Mutating a minibinder against a CheW-like domain

An arginine stood out at the binding site of the target, a bacterial CheW-like domain-containing protein: the starting design, a 92-residue minibinder, met it with both an aromatic ring and a carboxylate.

Target sequence: MDQISCYCIFKIDDQLYGVAVSHVEKIIRAAAVIPLPEGPETIIGLLNVEGRVLPVVNIRKKWHLPERAMEVDDRIILFKAGALVSFIVNGVEGIVQFDHLKFHEAEEIHPGLQRYIEGVGRFNNSSVIIVDMARFFNDQEFICMEKVAADHE

Starting binder: MRLLFSDEFDEELLDQLEELIKELLKEKGFKVPEDVDLLSNALMFEDPENGIYQLFARVKLEDDDDEVLVFLEFILSDNKVTLRRSMAERIE

Modelled complex:
């Protein structure tokens, strides 16, 4: 272990997820996303944060979750996985240190997510799916997202 | 817990946290930077019912391309920070 074993816990619909906090660069309030009418369907659009242009990944599409319009109480997580990307969540619940999580096989998970699950734990009496989001973004889709953002800067 | 955004940060609180972070970095043998920009580089959460807070910050070291991830858990009472836990670890 060469990093702090803490996870940022977020919610999509009624399901809690966790990612290593070391990859979370910033979390911002819901903000208007610049649309890409001719962009890949897995990219919602672009976001300008303090002069930095980055893609907003449609994780709902990738994880085969129901589509949902952004709401004012949504949050945008800026995530560093080599390049800086972002995604929309329905809330951020806090930080959990690893000594309270038990890793075991994921039970029933959407097909687009299964390969990236590191384990399942508990937070406030709810199941939390721990996801290797850095690996998720670094696969084929990460390369495409970098190109899209670069082309529009 | 509730996520705090930069426009909700109390500057007096940030000053206290910056000093605590510098002390922690010195204790851990890191080269202490002149400034720690918590407005741009920190995630903070609060539990207002219990007065408990969590802070995660990315700190750029003075002469190093690597960063240090700092975690503080603290109580805020009468505008004074009391640490409960702290950790610092290099991010490569």
């Amino acid at each position: 272990m060469d990093q702090i074993s803490c996870y940022c816990i977020f919610k999509i619909d009624d399901q809690l997820y966790g990612v290593a906090v070391s990859h979370v660069e910033k979390i911002i309030r819901a903000a208007a996303v610049i649309p890409l009418p001719e962009g890949p369907e897995t990219i919602i659009g672009l976001l300008n944060v303090e002069g930095r242009v980055l893609p907003v990944v449609n994780i709902r599409k990738k994880w085969h979750l129901p589509e949902r319009a952004m709401e004012v109480d949504d949050r945008i997580i800026l995530f560093k996985a080599g390049a800086l990307v972002s995604f929309i969540v329905n809330g951020v619940e806090g930080i959990v240190q690893f000594d309270h999580l038990k890793f075991h096989e994921a039970e029933e998970i959407h097909p687009g997510l299964q390969r990236y699950i590191e384990g399942v734990g508990r937070f406030n009496n709810s199941s939390v799916i721990i996801v290797d989001m850095a690996r998720f973004f670094n696969d084929q889709e990460f390369i495409c997202m970098e190109k899209v953002a670069a082309d529009h800067e | 817990m509730r996520l705090l955004f930069s426009d909700e940060f109390d500057e007096e609180l940030l000053d206290q946290l910056e000093e605590l972070i510098k002390e922690l970095l010195k204790e851990k043998g890191f080269k202490v930077p002149e400034d720690v920009d918590l407005l741009s580089n920190a995630l903070m959460f609060e539990d207002p019912e219990n007065g408990i807070y969590q802070l995660f910050a990315r700190v750029k070291l003075e002469d190093d391309d690597d960063e240090v991830l700092v975690f503080l858990e603290f109580i805020l009472s009468d505008n004074k920070v009391t640490l409960r836990r702290s950790m610092a670890e290099r991010i490569e």

That arginine, target R29, faced the binder's N-terminal loop. The binder's strands covered the neighbouring surface, including target I27, V92 to Q97, the short helix around S22, and I4. All structures and effects were computed rather than measured, with each effect judged by comparing how a structure prediction model rated the interfaces. Every variant was built on the working design, the best so far, and compared with it.

1. L3G and F45L changed a binder leucine that lay against target I27 and a phenylalanine that covered target V92, G94 and I95. The modelled interface deteriorated sharply, and the binder could not be placed reliably. Both mutations removed hydrophobic bulk, and glycine may also have loosened the loop. The starting binder remained the working design.

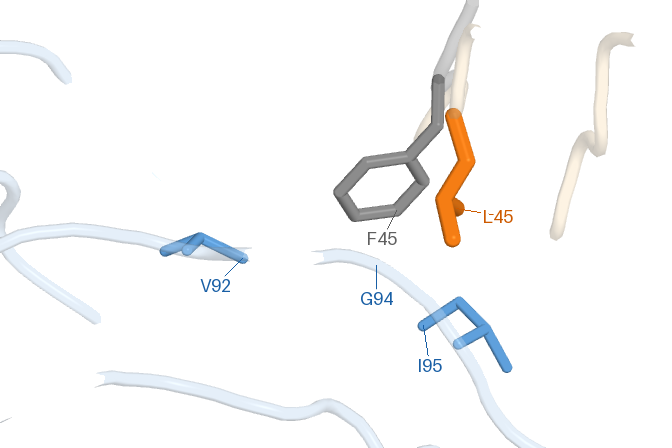
F45L, laid onto the earlier design's pose near target V92, G94 and I95, with the old side chain gray, the new one orange and target residues blue. The close-ups each come from a single predicted structure, whose polar contacts are dashed; the discussion ignores those that don't recur across predictions.

2. F5E replaced the ring resting on target I28, R29 and R75, while E89S shortened a glutamate that touched target Q3 and hydrogen-bonded to the I4 backbone. The pair was predicted to be strongly deleterious. Binder E5 formed salt bridges with both arginines but left target I28, and binder S89 bonded to the backbone of target D2. Charge pairing apparently could not make up for the lost packing.

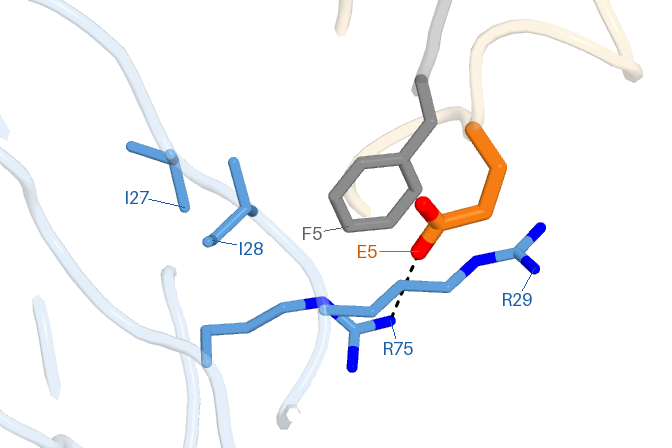
F5E beside target I27, I28, R29 and R75.

3. K28Q altered a helix position with no steady target contact, and M87L a strand residue that packed against target I4. The modelled interface improved, and both mutations entered the working design. Binder Q28 made no steady contact and L87 only grazed target Q97, but binder Q54 now packed against target I95, and binder F71 against target C6. The benefit may have been indirect, through better seating of the sheet.

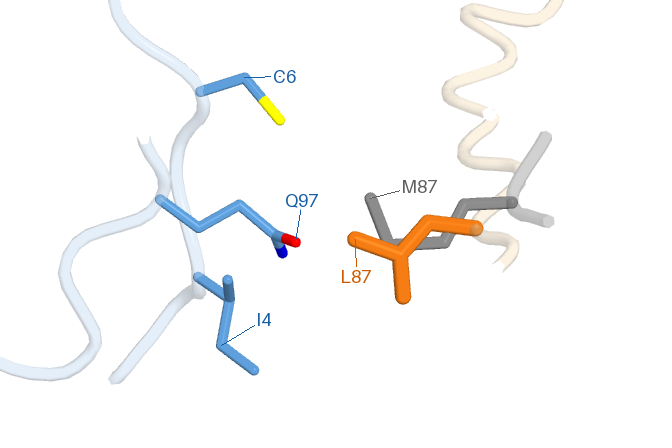
M87L with target I4, C6 and Q97.

4. F5K put lysine in place of the ring on target I28, R29 and R75, and D65E lengthened a loop residue with no stable partner on the target. By the model, this variant was much less likely to bind. No dependable pose emerged, plausibly because a positive charge now faced two arginines.

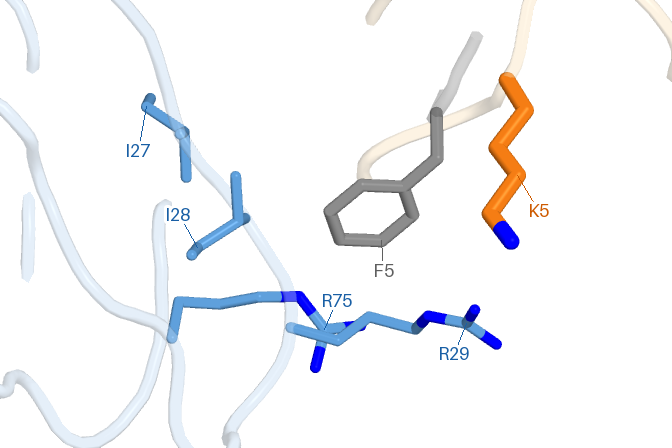
F5K near target I28, R29 and R75.

5. R58L replaced an arginine hydrogen-bonded to the backbone of target S22, and E89A trimmed a glutamate that by now only brushed target Q3 and I4. Together they were predicted to be very harmful, leaving the binder's position uncertain. A leucine side chain cannot donate a hydrogen bond, which offered a likely explanation, though the alanine may have contributed.

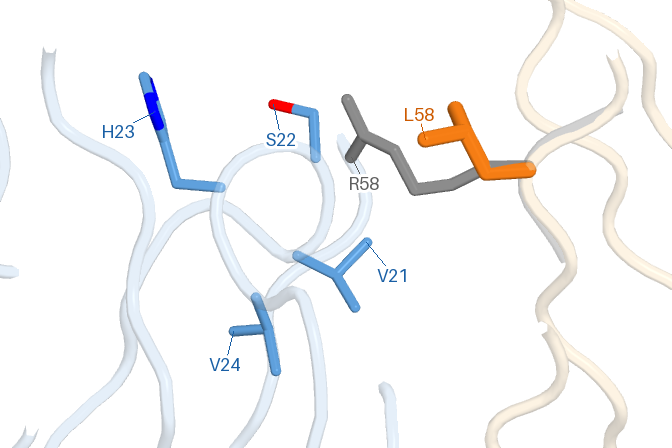
R58L, superimposed on the earlier design's pose, with target V21, S22, H23 and V24.

6. L3I and F5L exchanged hydrophobic residues in the binder loop, where L3 met target I27 and F5 met target I28, R29 and R75. A large deterioration of the modelled interface followed. The isoleucine still reached target I27, but the leucine held only R29, and the packing gained in variant 3 disappeared. Leucine was probably too small to span the patch that the flat ring had covered.

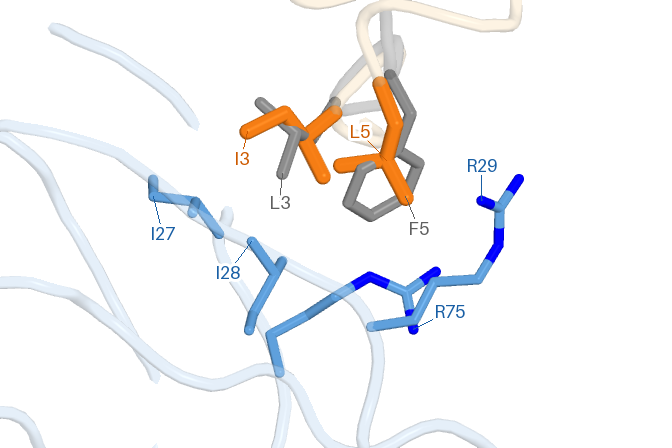
F5L and L3I against target I27, I28, R29 and R75.

7. E8Q and E89L neutralised two binder glutamates in light contact with the target, the first at R29 and the second at Q3 and I4. Binding became far less likely, by the model, and no trustworthy pose was found. Such faint contacts did not explain so large an effect, although the loss of negative charge may have mattered.

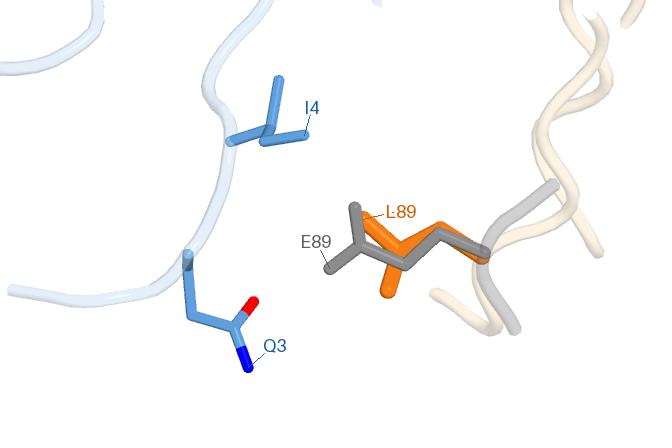
E89L next to target Q3 and I4.

8. M1K changed the residue whose backbone paired with that of target E93, and F45T the ring lying across target V92 to I95. This combination was predicted to be severely deleterious. Binder K1 lost the pairing and touched target F123, while T45 reached only target G94 and I95. Binder Q54 also lost its hold on target I95. Threonine likely covered too little of this strand, where glycine leaves room for a ring.

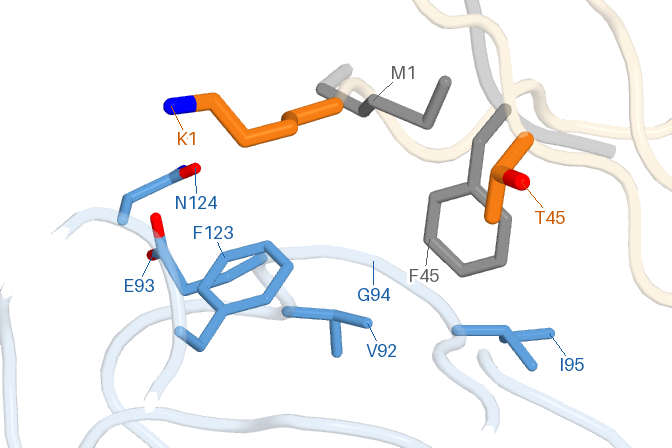
F45T and M1K with target V92 to I95, F123 and N124.

9. F71M replaced a ring touching target C6 and I95, and R85W an arginine hydrogen-bonded to target Q97. The modelled interface deteriorated, though less steeply than in the earlier losses. The methionine kept both partners, whereas the tryptophan found no steady contact, and binder L43 slipped off target V24. The missing hydrogen bond was the simplest suspect.

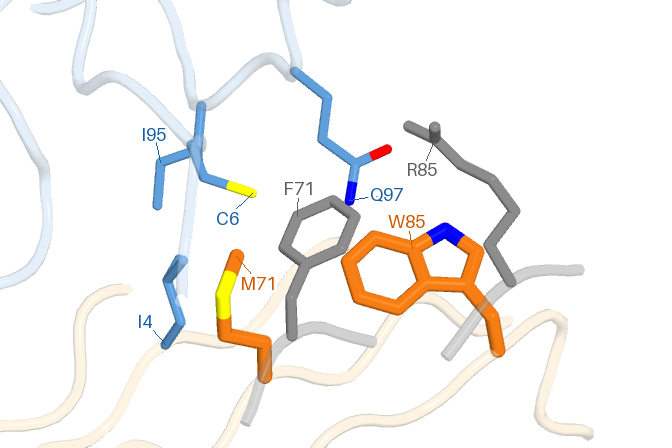
F71M and R85W among target I4, C6, I95 and Q97.

10. F56W enlarged a ring that sat on target V21, and R58E reversed the charge of the residue bonded to the target S22 backbone. The predicted harm was large. The binder shifted, with W56 on target C6 and I95 and E58 in a salt bridge with target K80. Binder Q54 came away from target I95, and binder L69 from target S22. The new contacts seemed a poor exchange for the hydrogen bonds to the target backbone.

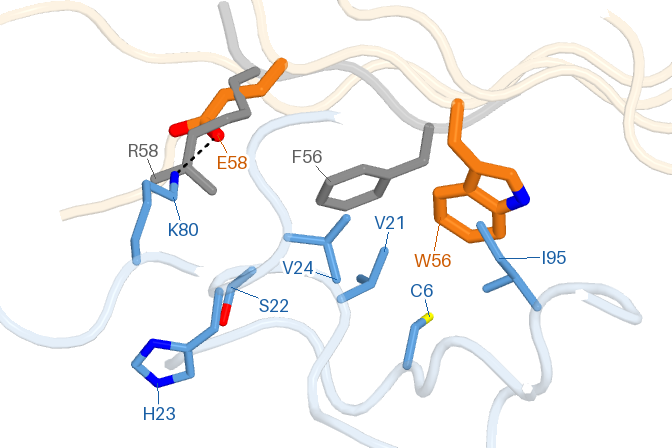
R58E and F56W with target C6, V21 to V24, K80 and I95.

11. D7Y replaced the aspartate in a salt bridge with target R29, and L43M the leucine against target V24 and I27. The model rated this variant much less likely to bind. The tyrosine hydrogen-bonded to target R29 and the methionine retained both neighbours, but binder F71 lost target C6 and I95. A neutral hydrogen bond may have substituted poorly for the charge pair, and the bulkier residue may have unsettled the fit.

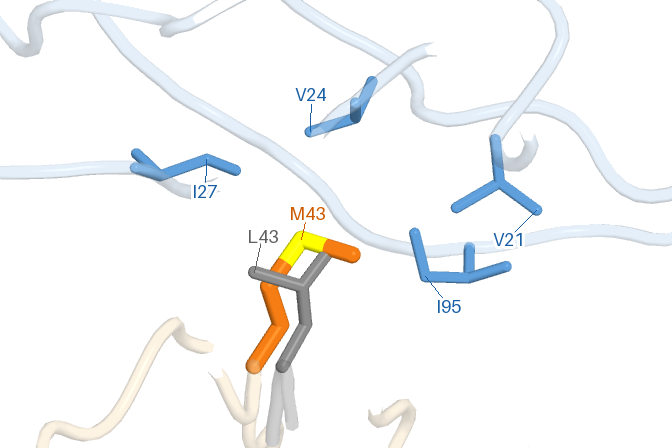
L43M amid target V21, V24, I27 and I95.

12. F45Y added a hydroxyl to the ring over target V92 to I95, and R58E put a carboxylate where arginine had bonded to the target S22 backbone. The modelled interface deteriorated greatly, with no reliable pose to inspect. Glutamate would be a poor partner for backbone carbonyls, and the hydroxyl may have been hard to accommodate.

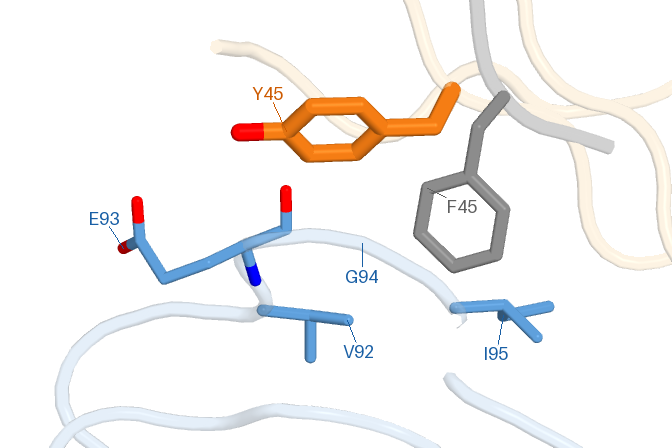
F45Y alongside target V92, E93, G94 and I95.

13. M1F changed the residue paired through its backbone with target E93, while F5L replaced the ring on target I28, R29 and R75. These mutations were predicted to be highly deleterious, and the model settled on no convincing arrangement. As in variant 6, loss of the ring at position 5 was a plausible cause, though again it was not tested alone.

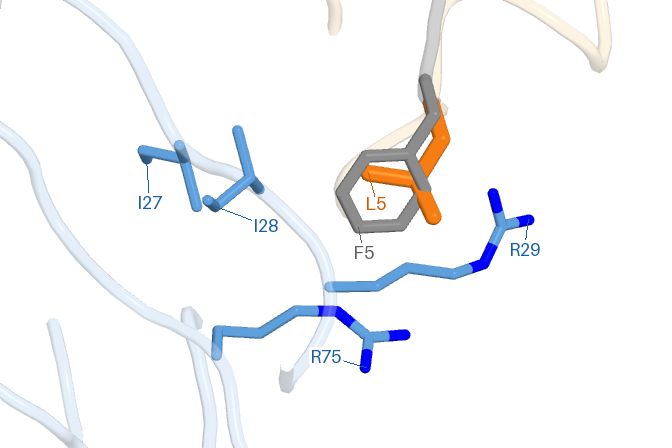
F5L facing target I27, I28, R29 and R75.

14. F45Y, at the ring covering target V92 to I95, was combined with Q54H, at the glutamine that packed against target I95 and bonded to its backbone. By the model, binding was far less likely. Binder Y45 made its own hydrogen bond to that backbone but packed only against target I95, H54 had no steady contact, and binder M1 lost its pairing with target E93. The new bond apparently could not replace the broader grip on this strand.

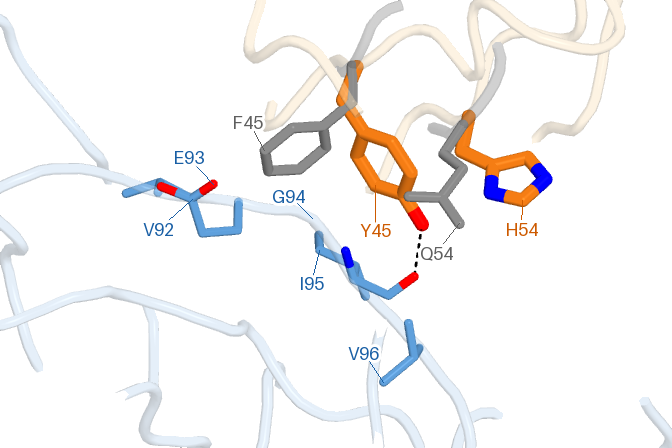
F45Y and Q54H along target V92 to V96.

15. D7S removed the charge paired with target R29, and L43W enlarged the residue on target V24 and I27. The pair was predicted to be harmful, though less so than variant 11. The serine scarcely reached target R29. The tryptophan kept both contacts, but binder L3 lost target I27. The missing salt bridge, crowding by the indole, or both could have been responsible.

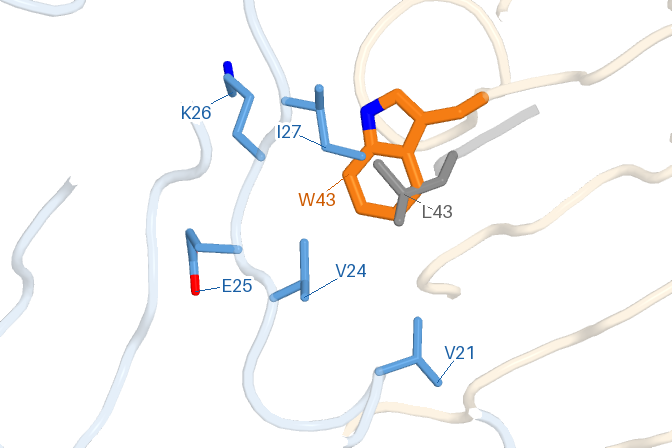
L43W near target V21 and V24 to I27.

16. L69E introduced a carboxylate where leucine lay against target S22, and F71Y added a hydroxyl to the ring on target C6 and I95. The mutations were predicted to be beneficial, and both were kept. Binder E69 still packed against target S22 and now hydrogen-bonded to it, while Y71 retained target I95 but not C6. Binder R58 gained a bond to the target V21 backbone. A polar partner probably suited the serine better, although the tyrosine's share could not be separated.

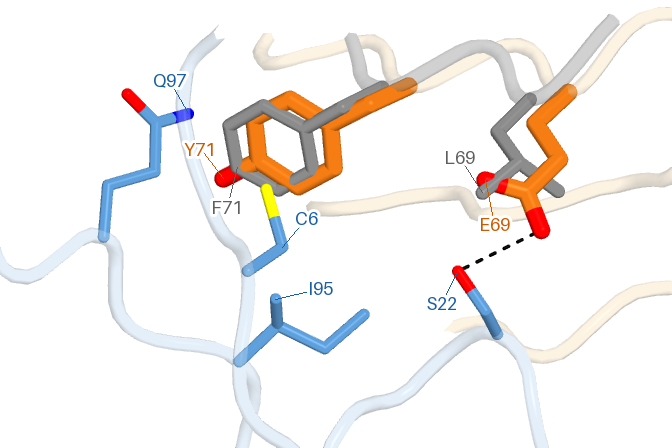
F71Y and L69E with target C6, S22, I95 and Q97.

Variant 16 was the best design overall. It carried K28Q, L69E, F71Y and M87L, and its confidently modelled interface was greatly improved over the start.

Final binder: MRLLFSDEFDEELLDQLEELIKELLKEQGFKVPEDVDLLSNALMFEDPENGIYQLFARVKLEDDDDEVEVYLEFILSDNKVTLRRSLAERIE

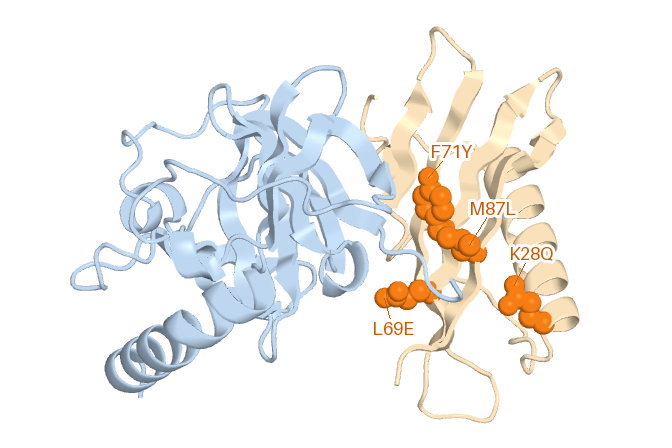
The whole final complex, with the target pale blue, the binder pale orange and the side chains changed by K28Q, L69E, F71Y and M87L as orange spheres.

Because mutations always came in pairs, the preferences of single positions remained inferences. The predictions favoured a binder with two phenylalanines as anchors: F5 across target I28, R29 and R75, and F45 along target V92 to I95. Between them, they favoured leucines at binder positions 3 and 43 against target I27, with binder F56 nearby on target V21.

Around this core, the predictions favoured well-matched polar groups: binder D7 paired with target R29, binder R58 donating hydrogen bonds to the backbone of target V21, S22 and V24, and binder Q54 and the M1 backbone bonding to the target backbone at I95 and E93. Binder R85 met target Q97, and binder E89 stayed beside target Q3. The gains came with glutamate at 69 facing target S22, tyrosine at 71 on target I95, and leucine at 87, which ended against target I4. The predictions argued against smaller, charged or hydroxylated replacements for either anchor, against tryptophan at 43, 56 or 85, and against giving up the charged side chains at 7, 58 or 89, even when new contacts appeared in exchange.